Editing a minibinder against the Eclunavirus tape measure chaperone

This site on the Eclunavirus tape measure chaperone mixes aromatic and aliphatic side chains on helices with polar and charged groups, many of them in loops. A binder has to cover the oily surface without stranding charges away from water. The starting design was a 70-residue minibinder that met the site with two helices.

Target sequence: MAKMKLTIKKRPNFNLKLELQMPDTDDLAVVNLTVEHRKAKELGALFNAPPEERLDDVTFFKEFVKGWDLEEEFNDENIREVIEWFPNIMVTFTYEYMKALTGQRVKN

Starting binder: DEEDEDEDELAEILRWFRAFWLRRFDKMMKKIEKRVRRKGKDDDKVRIYRKRVVEESEAMQEEMEEFFEN

Computed backbone of the complex, before any changes:
């Protein structure tokens, strides 16, 4: 297939490295995510949504994450499998995203 | 003072992240407990995994709480 798609349609994106606990080994799974910066209003709508407006996990994940360095193709089926394999991924993502977004500059 | 307004917005955003994080922490623990039940209580690998995830998540929460207080 020709390389017709050059992914340049990103807005402010950055790399977010996650180190996830694995159930059967002491080693950490390292995943590098390409994540999109979000404005304050968008964060409130997504993170503080009332129960009836909350997105499912795959949809929510895709609101921020636009790609990854895993061997698997970045698509809904594989995203669901990753979330199921690593139950701590959303907790870890939220923690790392908040730190990256608000910056290490808020350390005192 | 515009500096105070920016701090108010940041504080609200951090409260949203904290609230969301706590809900996801609860969901994560339920998934881990379900996995523990399937593997049995005496599976050392599952027990160690649970301990590591809990300790790591508690460290993250402590850092977040300190961040909110400072």
């Amino acid at each position: 297939m020709a390389k017709m798609k050059l992914t340049i349609k990103k807005r402010p994106n950055f790399n977010l490295k996650l180190e996830l606990q694995m159930p059967d080994t002491d080693d950490l799974a390292v995943v590098n995510l390409t994540v999109e910066h979000r404005k304050a209003k968008e964060l409130g709508a997504l993170f503080n949504a009332p129960p009836e407006e909350r997105l499912d996990d795959v949809t929510f994940f895709k609101e921020f994450v636009k790609g990854w360095d895993l061997e698997e193709e970045f698509n809904d089926e594989n995203i669901r499998e990753v979330i199921e394999w690593f139950p701590n991924i959303m907790v870890t993502f939220t923690y790392e995203y908040m730190k990256a977004l608000t910056g290490q500059r808020v350390k005192n | 003072d515009e500096e105070d307004e920016d701090e108010d917005e940041l504080a609200e955003i951090l409260r949203w992240f904290r609230a969301f994080w706590l809900r996801r922490f609860d969901k994560m623990m339920k998934k881990i407990e379900k996995r523990v039940r399937r593997k049995g209580k005496d599976d050392d690998k599952v027990r160690i995994y649970r301990k590591r995830v809990v300790e790591e998540s508690e460290a993250m929460q402590e850092e977040m709480e300190e961040f909110f207080e400072n």

All structures and effects here came from a prediction model rather than experiment, and real binding may differ. Each step edited the working design, meaning the best binder so far, and was compared with it. Edited residues always belong to the binder.

The first step combined F20A and E56V. F20, on helix 1, lay against target F47, F60 and T94, while E56, on helix 2, only grazed target E19, Q21 and N88. Predicted binding was much weaker, and the model could not place the binder with confidence. Removing a ring from an aromatic cluster was the likelier cause, though the edits were not separated.

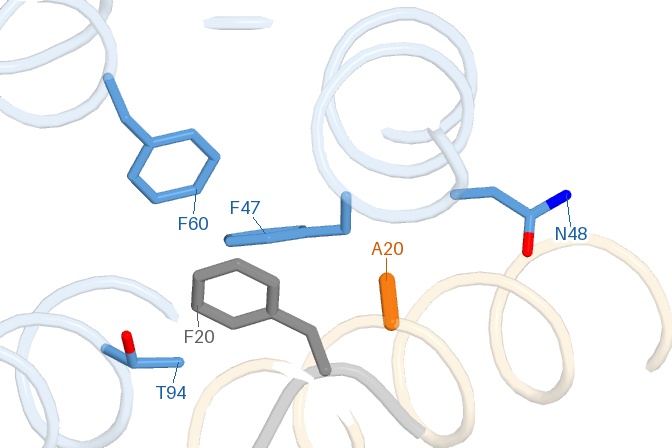
F20A near target F47, N48, F60 and T94, with the old side chain gray, the new one orange and target residues blue. These views use one predicted model apiece and draw its polar contacts as dashes; a bond that most other predictions lack is treated as absent in the text.

Y49A removed a helix 2 ring that rested on the target loop at Q21, M22 and P23. The edit was predicted to be neutral and was not kept. Alanine retained only target P23, and some packing elsewhere lapsed, suggesting that the ring's extra reach counted for little in this design.

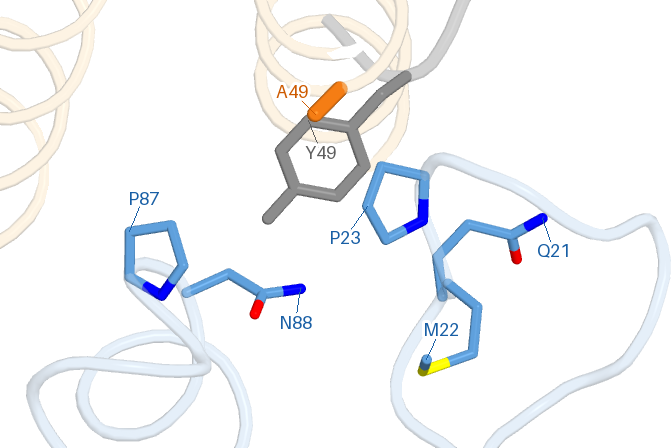
Y49A beside target Q21, M22 and P23.

Next, M64K replaced a helix 2 methionine that touched target Y95 and M98. This was predicted to be strongly deleterious, with no reliable bound arrangement. Lysine is similarly long and flexible, but its charged tip probably could not afford to shed water against those hydrophobic neighbors.

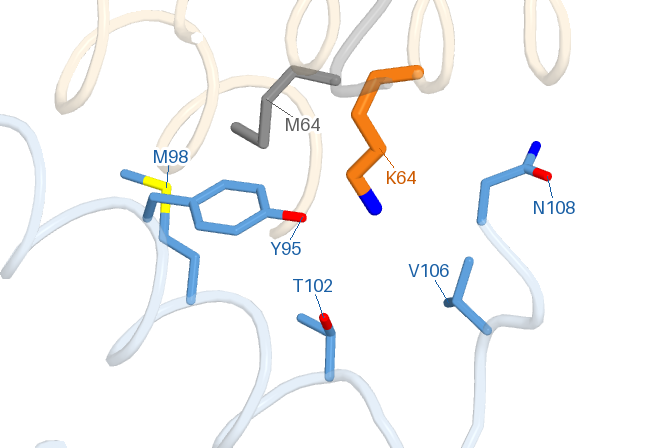
M64K with target Y95, M98 and T102.

F20P and R24H came together on helix 1, changing the ring on target F47, F60 and T94 and an arginine salt-bridged to target D57. The variant scored below the working design, and its placement was uncertain. Proline disrupts helices, and histidine is shorter than arginine and mostly uncharged, so either could have contributed.

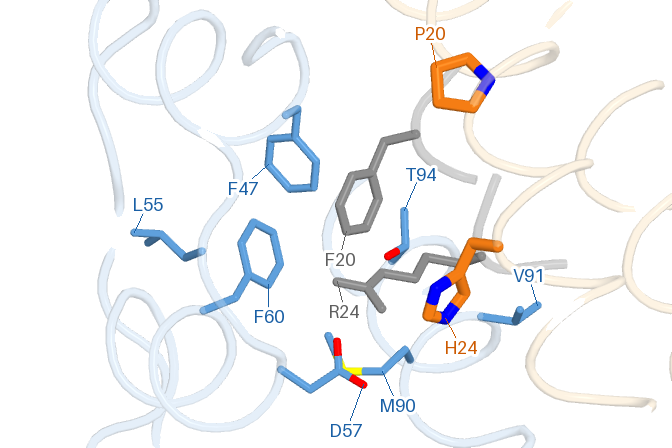
F20P and R24H laid onto the earlier pose, near target F47, D57, F60 and T94.

R52Q was paired with E56L on helix 2. R52 had leaned on target Q21 and formed a salt bridge with target D26, while E56 skimmed the nearby polar surface. By the model, the pair was less likely to bind. No dependable complex emerged, but a lost charge pair and a leucine among polar groups were both plausible costs.

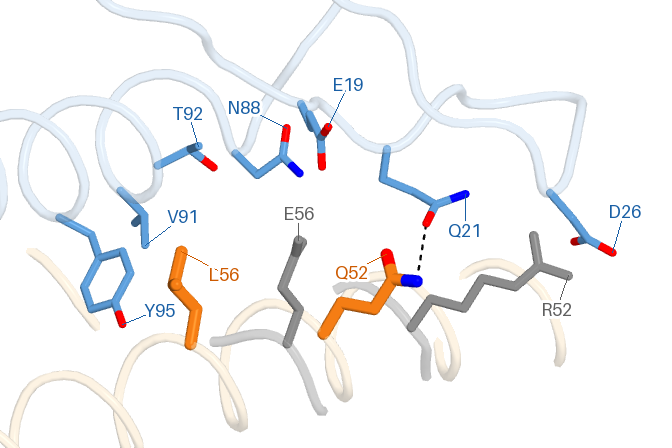
R52Q and E56L among target E19, Q21, D26 and N88.

F20V changed only the residue facing target F47, F60 and T94. It was predicted to weaken binding, and the binder had no well-defined position. Being hydrophobic was apparently not enough here, since valine lacks the ring's reach and is also less comfortable in a helix.

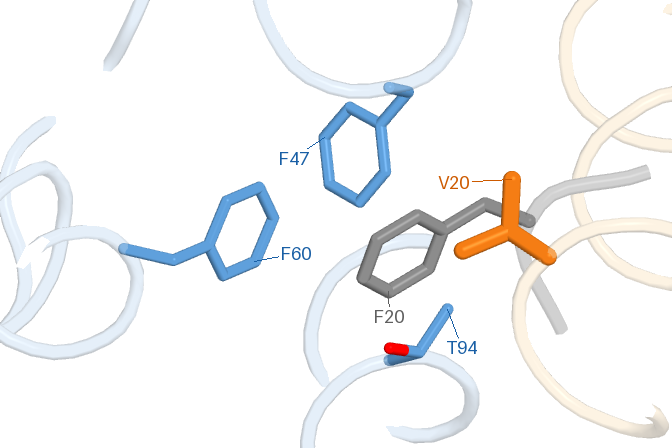
F20V overlaid on the earlier pose with target F47, F60 and T94.

F20L put leucine at that same aromatic contact, while R52A removed the partner of target D26. The result scored far below the working design and gave no trustworthy pose. Leucine suits a helix but may not replace a flat ring, although its share of the loss could not be separated from that of R52A.

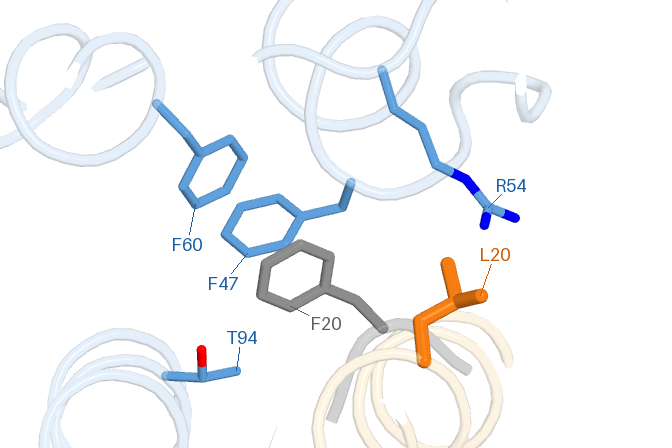
F20L overlaid on the earlier pose near target F47, R54, F60 and T94.

R23L removed a positive charge on helix 1 that sat close to another, target R54. Predicted binding hardly moved, and the edit was dropped. Leucine found no steady partner, although binder E12 gained contact with target A40. The repulsion was probably mild, as it often is between flexible charges in water.

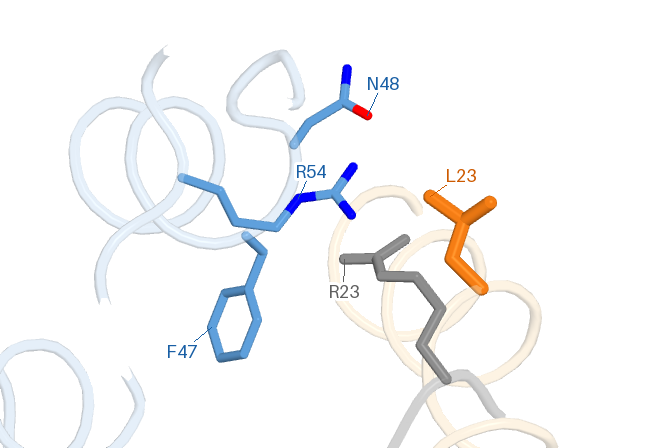
R23L near target F47, N48 and R54.

Y49E and R52G changed the tyrosine on target Q21, M22 and P23 and the arginine on target Q21 and D26. Together they scored level with the working design and were not adopted. Glutamate still touched target P23, while glycine made no lasting contact. The salt bridge thus seemed dispensable here, which cast suspicion on the edits accompanying R52Q and R52A.

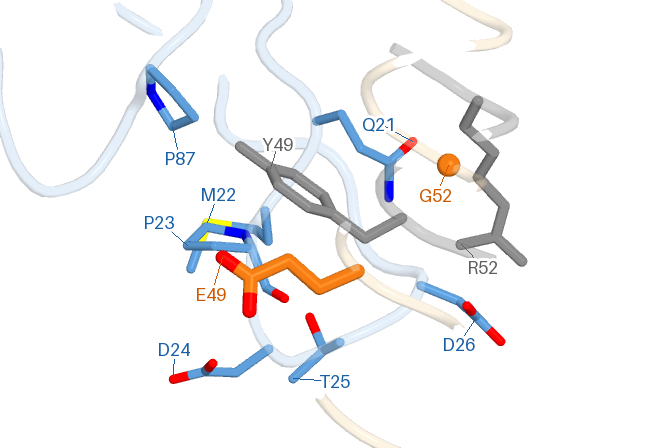
Y49E and R52G along the target loop from Q21 to D26.

M28R replaced a helix 1 methionine lying on target V91, and E56L again altered the glutamate that brushed target E19, Q21 and N88. The combination was predicted to be deleterious, leaving the binding geometry unresolved. A charge against valine could explain this, but so could E56L, which had now appeared in two poorer variants.

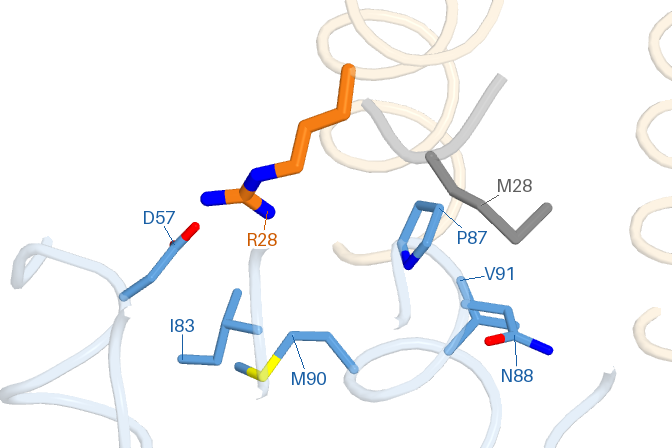
M28R laid onto the earlier pose near target P87, N88, M90 and V91.

W16A took a helix 1 tryptophan off target L43, G44 and N48, while Y49I replaced the ring on target Q21, M22 and P23. The predicted effect was neutral, and neither was retained. Alanine just brushed target F47 and N48, and isoleucine held only target P23. Despite its size, the tryptophan did not appear to be an anchor.

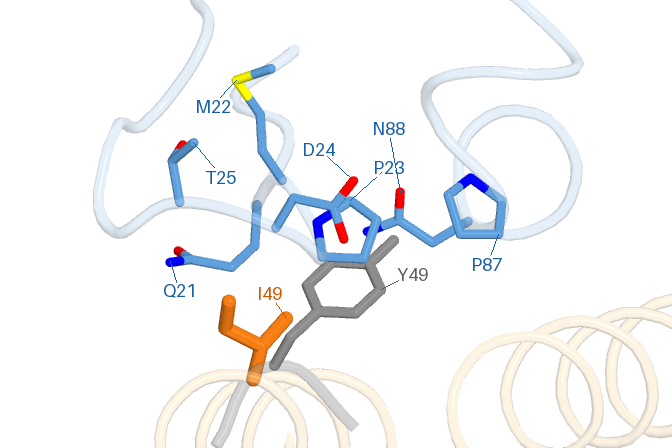
Y49I beside target Q21, M22, P23, D24 and T25.

I13E introduced an acid where helix 1 met target A40 and L43. Predicted binding was weaker. The binder shifted, bringing the glutamate against target F47, and binder E9 and L10 lost their respective contacts with target A40 and T102. A carboxylate presumably suited this nonpolar patch less well than isoleucine.

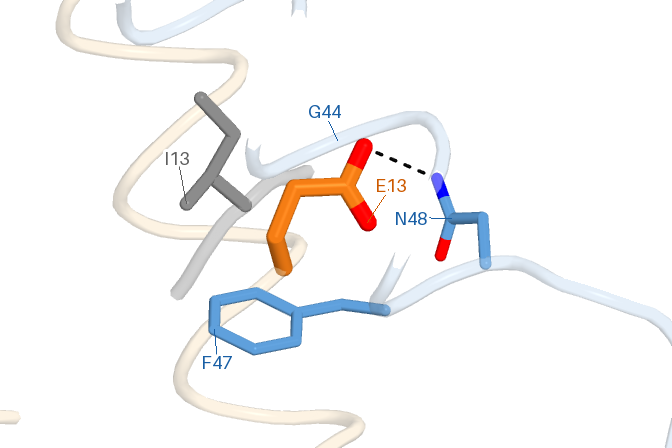
I13E near target G44, F47 and N48, with the old binder laid onto the new pose.

W16N and F17K made adjacent aromatics polar. W16 had covered target L43, G44 and N48, and F17 had nestled among target L43, F47, T94, Y97 and M98. The model rated this variant far less likely to bind and found no convincing placement. Since losing W16 had been tolerated earlier, lysine in a hydrophobic pocket was the stronger suspect, though it was not tested alone.

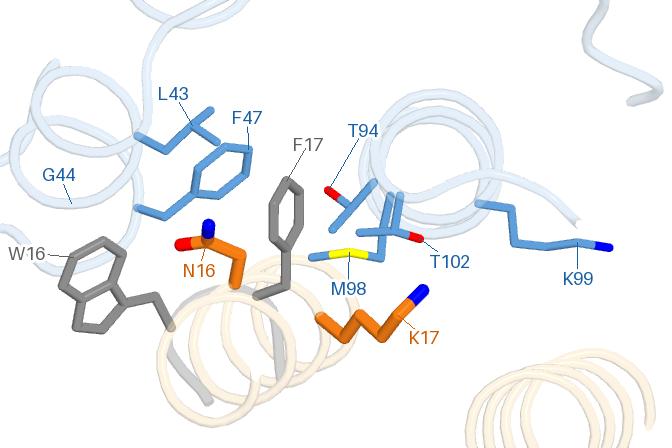
W16N and F17K overlaid on the earlier pose with target L43, G44, F47, T94 and M98.

E5Y changed a glutamate in the binder's N-terminal loop that had no steady contact with the target. It was predicted to strengthen binding greatly, and this variant became the working design. The tyrosine packed against target H37, K39, A40, L43 and L101 and hydrogen-bonded to target H37 and the backbone of R38. Binder E56 also gained a hydrogen bond to target Q21. Tyrosine probably fitted because it could both cover nonpolar surface and satisfy polar groups, turning an idle position into an anchor.

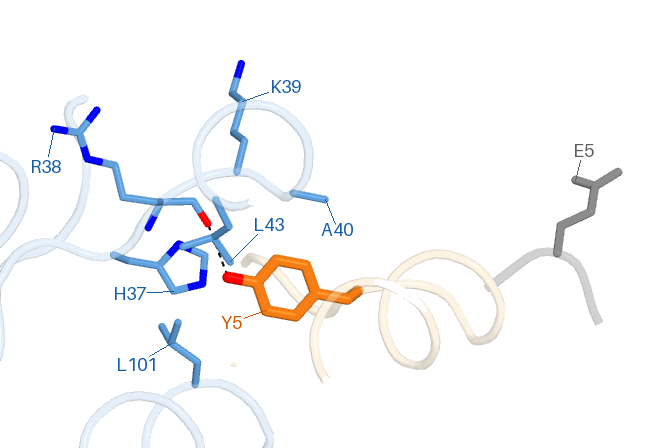
E5Y among target H37, R38, K39, A40, L43 and L101, with the old binder laid onto the new pose.

F17M and R24Q followed. In the working design, F17 touched target F47, T94, Y97, M98 and L101, while R24 paired with target D57 and rested on target M90. The pair was predicted to be beneficial, and both were carried forward. Methionine kept the same neighbors, and glutamine kept target M90 without the salt bridge. Binder L14 and F67 picked up target T102 and K99, respectively. A flexible methionine may have let the helices settle better, but neither edit could be credited alone.

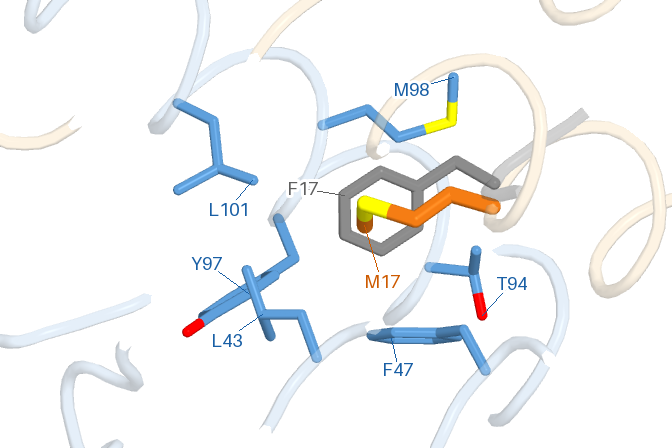
F17M among target L43, F47, T94, Y97, M98 and L101.

W21F was then combined with F67M. W21, on helix 1, contacted target V91 and T94 and hydrogen-bonded to the V91 backbone, while F67, on helix 2, lay across target M98, K99 and T102. Predicted binding was about the same, so the working design stood. Phenylalanine preserved the packing without the hydrogen bond, and methionine touched only target M98. New contacts elsewhere, with target A40 and N88, may have offset the losses.

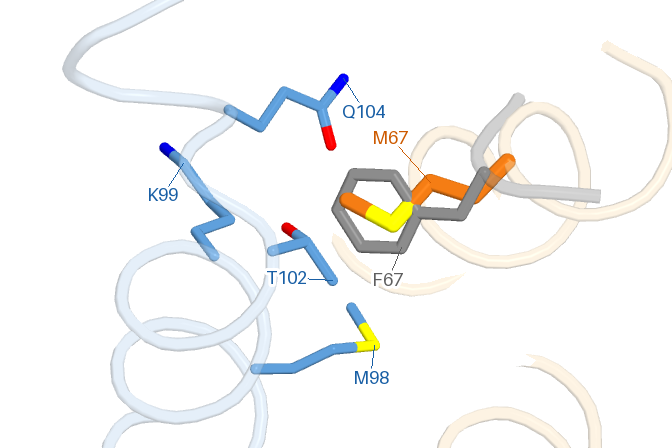
F67M near target M98, K99, T102 and Q104.

E2S, at a loop position with no steady partner, accompanied another W21F at the contact with target V91 and T94. This scored alongside the working design and was set aside. Serine stayed unengaged and phenylalanine kept both neighbors, again suggesting that the tryptophan's hydrogen bond was optional.

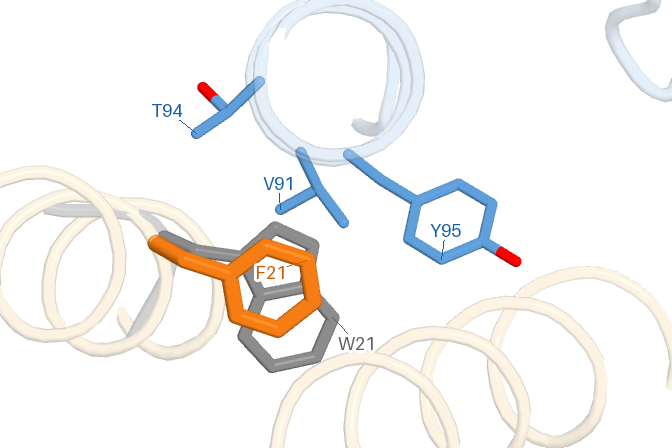
W21F with target V91, T94 and Y95.

Y49I returned alone, replacing the tyrosine that still covered target Q21, M22 and P23. It was predicted to be strongly deleterious and was rejected. Isoleucine touched target P23, D24 and T25 instead. Binder R52 lost its hydrogen bond to the target T25 backbone, and binder L10 and M17 parted from target R105 and L101, respectively. Earlier replacements, including this one alongside W16A, had been neutral, so the tyrosine's value apparently depended on the rest of the binder. The contacts did not fully explain the difference.

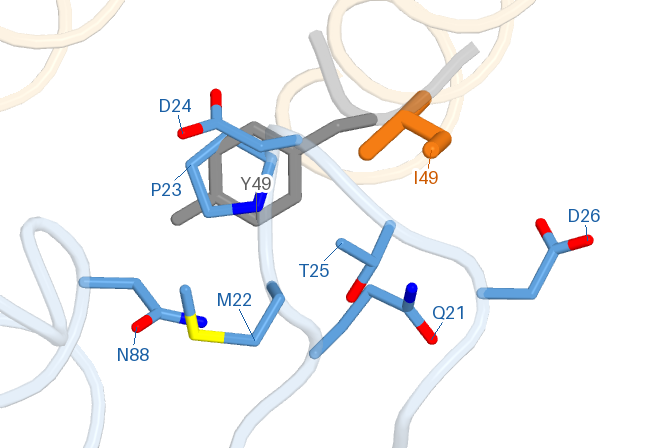
Y49I with target Q21 through D26 and N88.

E7Q neutralized a helix 1 glutamate that had no stable target contact. The model saw no appreciable change, and the edit was not kept. Glutamine made no steady contact either, as would be expected for a position facing solvent.

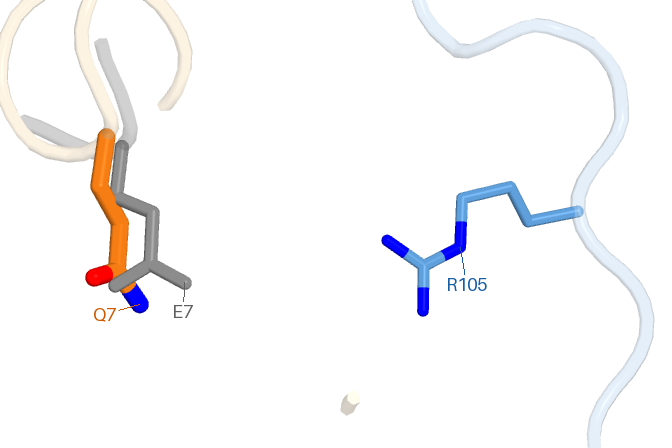
E7Q shown with target R105.

The best design overall carried E5Y, F17M and R24Q. It scored far above the start, and its interface was predicted with confidence.

Final binder: DEEDYDEDELAEILRWMRAFWLRQFDKMMKKIEKRVRRKGKDDDKVRIYRKRVVEESEAMQEEMEEFFEN

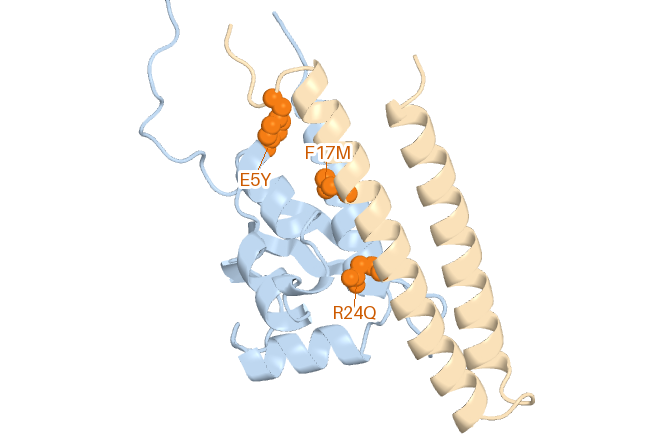
The final complex, with the target pale blue, the binder pale orange and the side chains changed by E5Y, F17M and R24Q as orange spheres.

The predictions favored a hydrophobic core with an added anchor in the binder's N-terminal loop. That meant tyrosine at binder position 5, for packing and hydrogen bonds around target H37 to L43, and a nonpolar side chain at 13. Position 17 accepted phenylalanine or methionine, the latter preferred in combination with glutamine at 24. Position 20 did best with phenylalanine against target F47 and F60, position 21 accepted either aromatic tried, and methionine suited 64 against target Y95 and M98. In the improved binder, tyrosine at 49 also mattered for covering target Q21 to P23.

The model was largely indifferent to the edits tried at binder positions 2, 7 and 23, and it tolerated losing the salt bridges from 24 and 52 in some combinations. It disfavored the charges introduced at 13 and 64 and every variant with a smaller residue at 20. On the weaker evidence of paired edits, it also argued against positive charges at 17 and 28 and hydrophobic replacements for the glutamate at 56.